Interviewer: The target is hemerythrin from Sulfurivirga: MIKIVKYLQIKVAAMLYSPENMPRVAREDMNHTHEEEVALVNRIADAIEALELGDSRGDLVPLLDEWLAHTRAHFDSEHAIMEACGFPAYAVHRGEHERVFEILTQVIERYRKEGELAPLKQFVMETWPNWFDNHVNTMDFATAHFANMAEQQGKPF

The starting design is a nanobody: QVQLVESGGGLVQAGGSLRLSCTASGYTGTFDLMAWYRQAPGKERELVAAIGAGGKTNYADSVKGRFTISRDNTKNTVSLQMDSLKPEDTAVYYCNAIPYDPDVLRFGMFWGQGTQVTVSS

How does it sit?

Designer: Numbering sequentially along each chain, its framework residues Y37, L47 and W111 cover a target helix bearing F141, H145, F146 and M149. CDR1 meets the target loop at P88 and A89, CDR2 reaches Q153 and F157, and CDR3 lies by V92, E96 and N134. All structures and binding outcomes here are computational estimates, not measurements.

Interviewer: The first trial makes the binder mutations A50Q and R106T. What do the old residues touch?

Designer: A50 rests on target F146, while R106 forms a salt bridge with E96, lies near R99 and hydrogen-bonds through its backbone to N134. The predicted effect is negative, so the start remains the working design. The variant cannot be placed reliably; crowding at 50 or losing the salt bridge could be responsible.

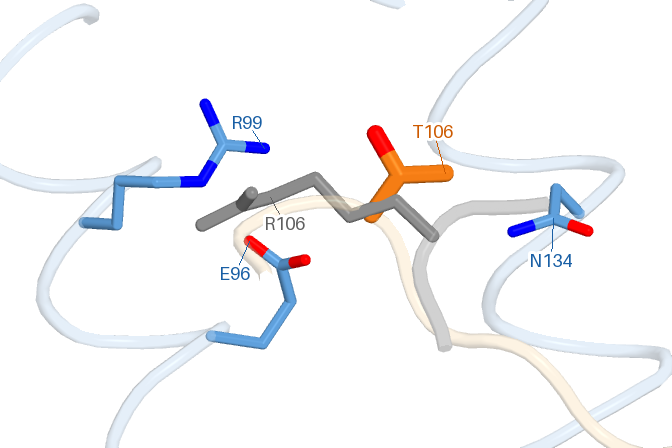
R106T laid onto the earlier pose, with the old side chain gray, the new one orange and target E96, R99 and N134 blue. Only one of the repeated predictions is pictured each time, with dashes for its possible hydrogen bonds; a bond that most other predictions lack is treated as absent in the text.

Interviewer: What about N58G with P102E?

Designer: N58 touches target M149 and F157 and hydrogen-bonds to Q153; P102 grazes E96. The predicted effect is strongly positive, and this becomes the working design. G58 only brushes F157, and E102 has no lasting partner. The binder shifts, bringing its D32 to target V92 and its L33 to F87. Removing the side chain at 58 may permit that fit, but neither mutation is tested alone.

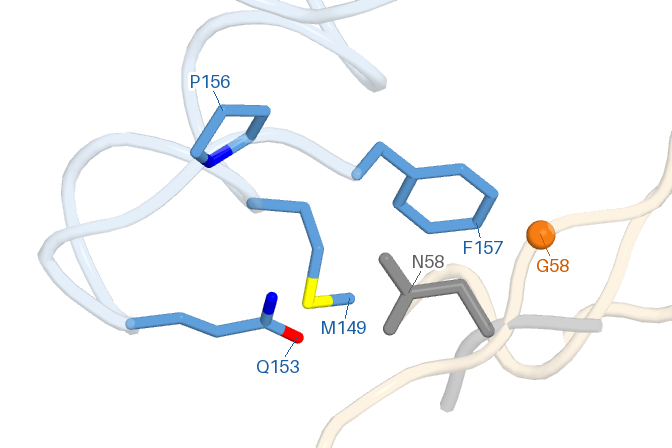
N58G beside target M149, Q153, P156 and F157.

Interviewer: And F107R with M109I?

Designer: F107 nestles among target V92, E96, T138 and M139, its backbone bonded to N134, while M109 touches T138 and F141. This pair has a large negative predicted effect. In a shifted pose, R107 merely skims N134, and I109 keeps only T138. A charged side chain probably suits that largely nonpolar patch poorly, though shortening residue 109 may also matter.

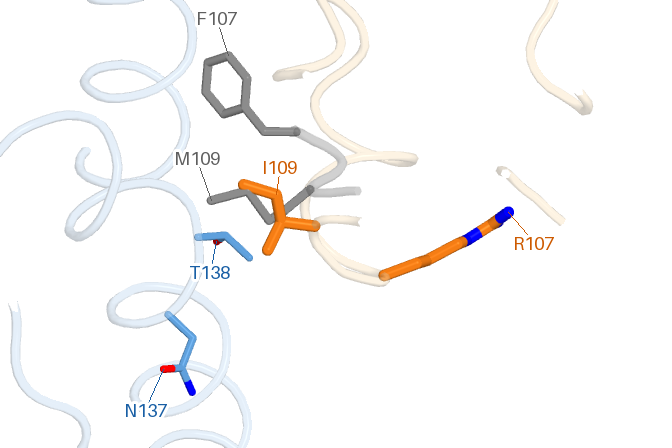
F107R and M109I near target N137 and T138, with the old binder laid onto the new pose.

Interviewer: How do L33Q and A50F fare?

Designer: L33 lies against target F87, P88, A89 and F146, sharing F146 with A50. The predicted effect is strongly negative. Q33 keeps only P88 and F146, while F50 reaches both of those and F157. Glutamine may be too polar here, and the added ring may push the binder into its altered pose.

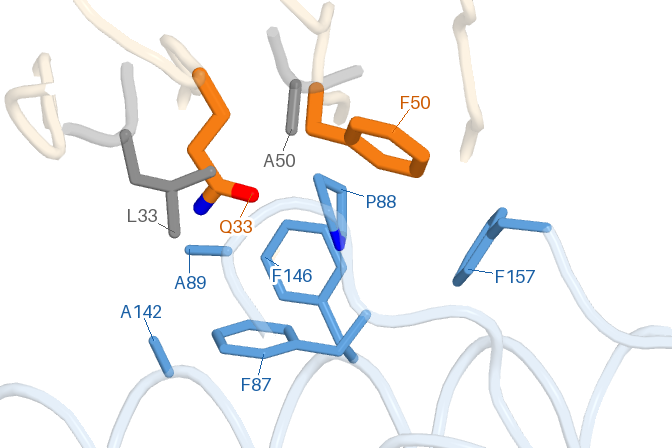
L33Q and A50F among target F87, P88, A89, F146 and F157.

Interviewer: What happens with Y59N and R106N?

Designer: Y59 grazes target Q153 and F157; R106 now touches N134 and hydrogen-bonds to the backbone of N130. The prediction is a large negative effect. No dependable pose emerges, so contacts cannot explain it.

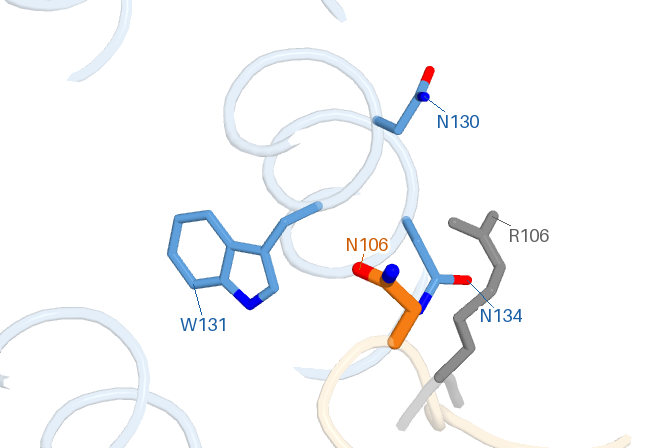
R106N near target N130, W131 and N134.

Interviewer: And D32E with A50K?

Designer: D32 meets target V92, and A50 meets F146. The predicted effect is sharply negative, again without a trustworthy placement. Glutamine, phenylalanine and lysine at 50 all appear in losing pairs, suggesting limited room, although each comes with another mutation.

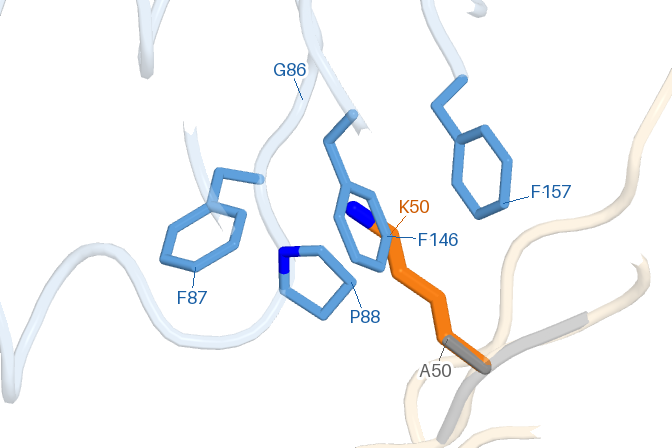
A50K laid onto the earlier pose, near target F87, P88, F146 and F157.

Interviewer: What do G58E and L105T do?

Designer: G58 brushes target F157, and L105 leans on R99. Their replacement has a strongly negative predicted effect. E58 gains contact with F146 and a salt bridge to K155, but the pose shifts and binder D61 loses its own bridge to that lysine. T105 scarcely reaches E96 and R99. The new bridge may simply displace an existing one.

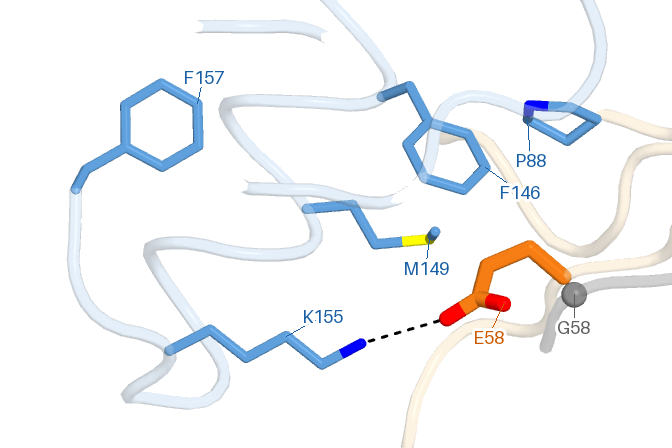
G58E among target P88, F146, M149, K155 and F157.

Interviewer: How about G58K with Y59N?

Designer: Both old residues lightly touch target F157, and Y59 also skims Q153. The predicted effect is negative by a wide margin. K58 contacts M149 and F157 and hydrogen-bonds to Q153 and the K155 backbone; the backbone of N59 bonds to Q153. Yet the binder moves, losing the contacts of its D32 with V92 and its L33 with F87. A side chain at 58 may gain local contacts at the expense of overall fit.

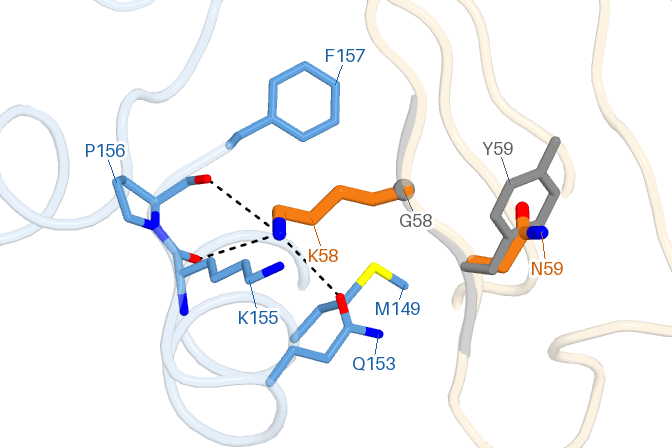
G58K and Y59N near target M149, Q153, K155 and F157, with the old binder laid onto the new pose.

Interviewer: And D32N with Y100W?

Designer: D32 touches target V92, while Y100 lies against E96 and hydrogen-bonds to it. Here the predicted effect is strongly negative. The pose shifts, N32 moves to A89, and W100 only grazes V92. Losing the tyrosine hydroxyl, a good partner for glutamate, plausibly contributes.

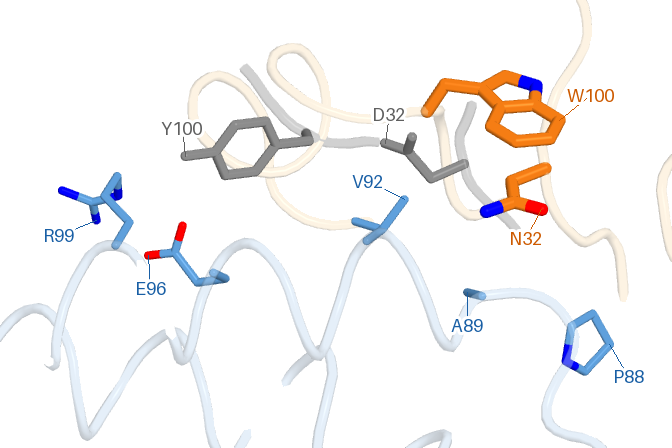
D32N and Y100W near target A89, V92 and E96.

Interviewer: What comes of L33I and K56N?

Designer: L33 contacts target F87, P88, A89 and F146, and K56 rests against P88. A large negative effect is predicted. As the binder shifts, I33 loses A89, and N56 hardly reaches P88 or F157. Isoleucine remains hydrophobic, so shape at 33 or reach at 56 may be what counts.

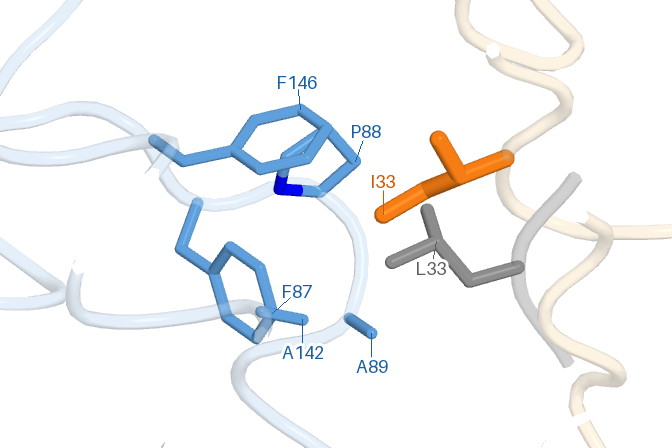
L33I among target F87, P88, A89, A142 and F146.

Interviewer: What about E102P with V104E?

Designer: Neither old residue holds a consistent target contact. The predicted effect is strongly positive, making this the working design. Neither new residue has a steady partner either. Elsewhere, binder Y37 regains target F141 and L47 regains H145, while binder D61 loses its bonds to Q153 and K155. Those same gains occur in losing variants, so the contacts do not explain the improvement.

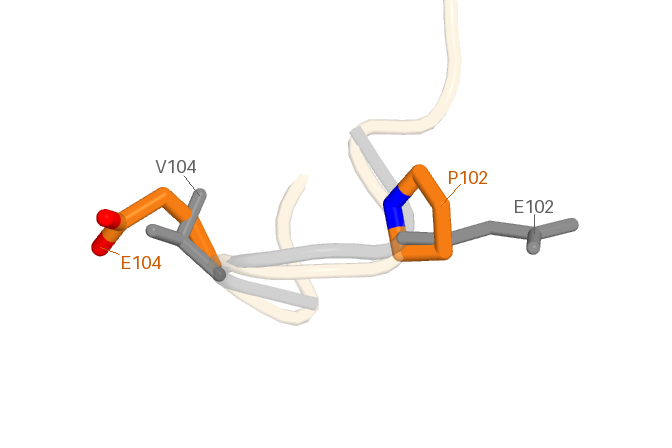
E102P and V104E, with no target residue close enough to draw.

Interviewer: And L105I with F107D?

Designer: L105 touches target R99, and F107 still occupies the patch around V92 and M139. The predicted effect is heavily negative. Both new residues disengage, and binder Y100 loses target E96. Aspartate removes the ring and may repel E96. Together with the arginine variant, this suggests that 107 needs nonpolar bulk.

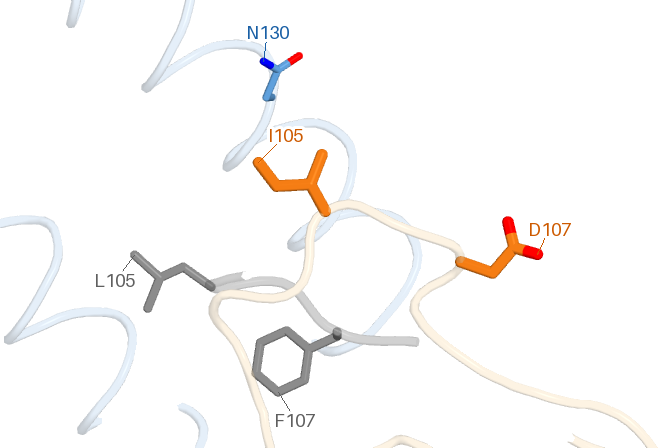
F107D and L105I with target N130, the old binder laid onto the new pose.

Interviewer: How do L105N and R106A fare?

Designer: L105 meets target R99, and R106 meets N134. The predicted effect is roughly neutral, and the working design stays. N105 keeps R99, while A106 touches target L8. Neither original side chain seems indispensable.

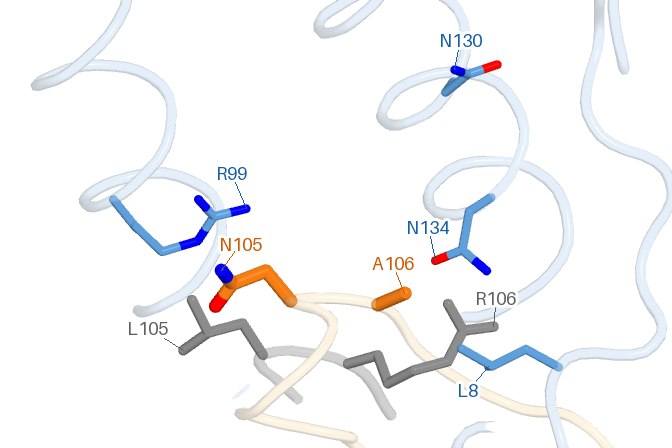
L105N and R106A near target L8, R99, N130 and N134.

Interviewer: What happens with I98K and R106G?

Designer: I98 sits against target M139, and R106 against N134. The predicted effect is strongly negative, with no reliable pose. Lysine may bring charge into a nonpolar contact, or glycine may loosen CDR3.

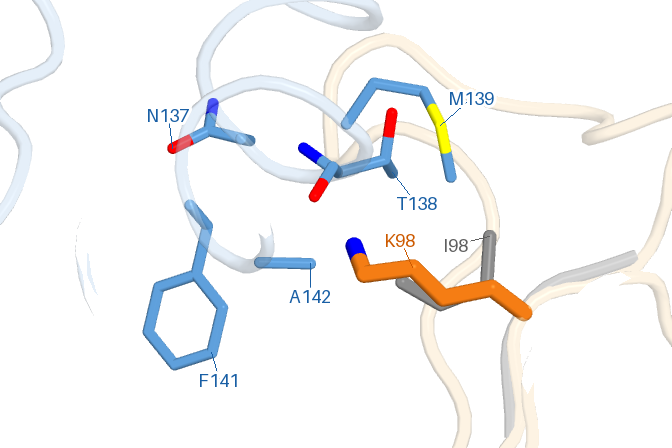
I98K laid onto the earlier pose, near target T138, M139, F141 and A142.

Interviewer: And L105R with R106E?

Designer: The old partners are again target R99 and N134. The predicted effect is large and negative. The pose shifts, and neither new residue keeps a stable contact. Since the asparagine and alanine pair is tolerated, the new charges may be the problem, perhaps through repulsion between binder R105 and target R99.

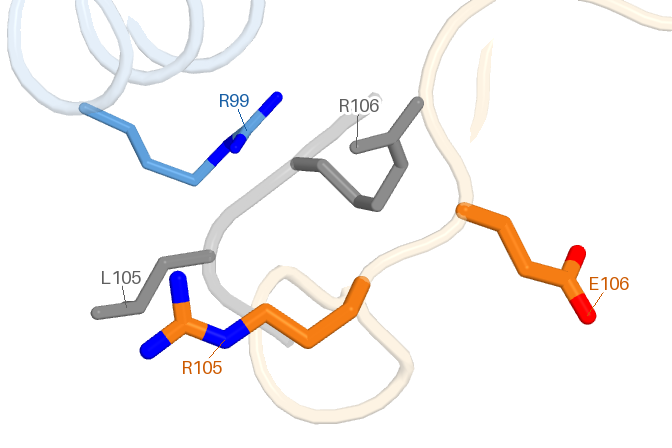
R106E and L105R near target R99, with the old binder laid onto the new pose.

Interviewer: Which design is best overall?

Designer: The one carrying N58G and V104E, with proline restored at 102. It is predicted to be far better than the start, with a confidently modelled interface: QVQLVESGGGLVQAGGSLRLSCTASGYTGTFDLMAWYRQAPGKERELVAAIGAGGKTGYADSVKGRFTISRDNTKNTVSLQMDSLKPEDTAVYYCNAIPYDPDELRFGMFWGQGTQVTVSS

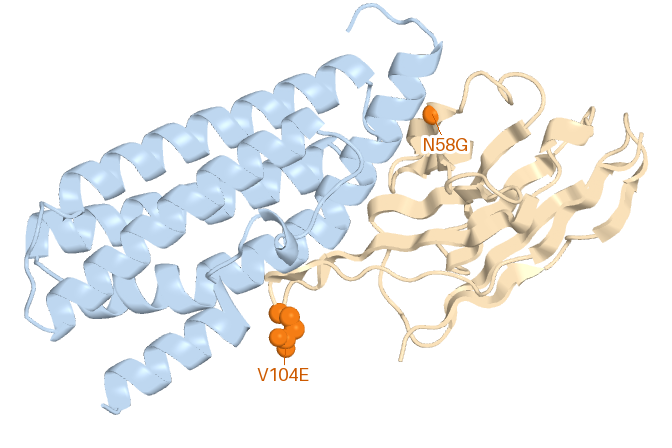
The whole final complex, with the target pale blue, the binder pale orange and side chains that differ from the start as orange spheres.

Interviewer: What does this target want from a binder?

Designer: The predictions favor broad nonpolar contact: aromatic F107 against target V92, T138 and M139, I98 against M139, and L33 along the F87 to A89 loop. Binder Y37, L47, M109 and W111 cover the helix from F141 to M149. Polar support comes from Y100 bonding to target E96 and K56 to the backbone of target G86.

They also favor small residues at binder positions 50 and 58, and accommodate glutamate at 104. They disfavor charge at 98 or 107, and arginine at 105 alongside glutamate at 106. Because the mutations come in pairs, each single-position preference remains an inference.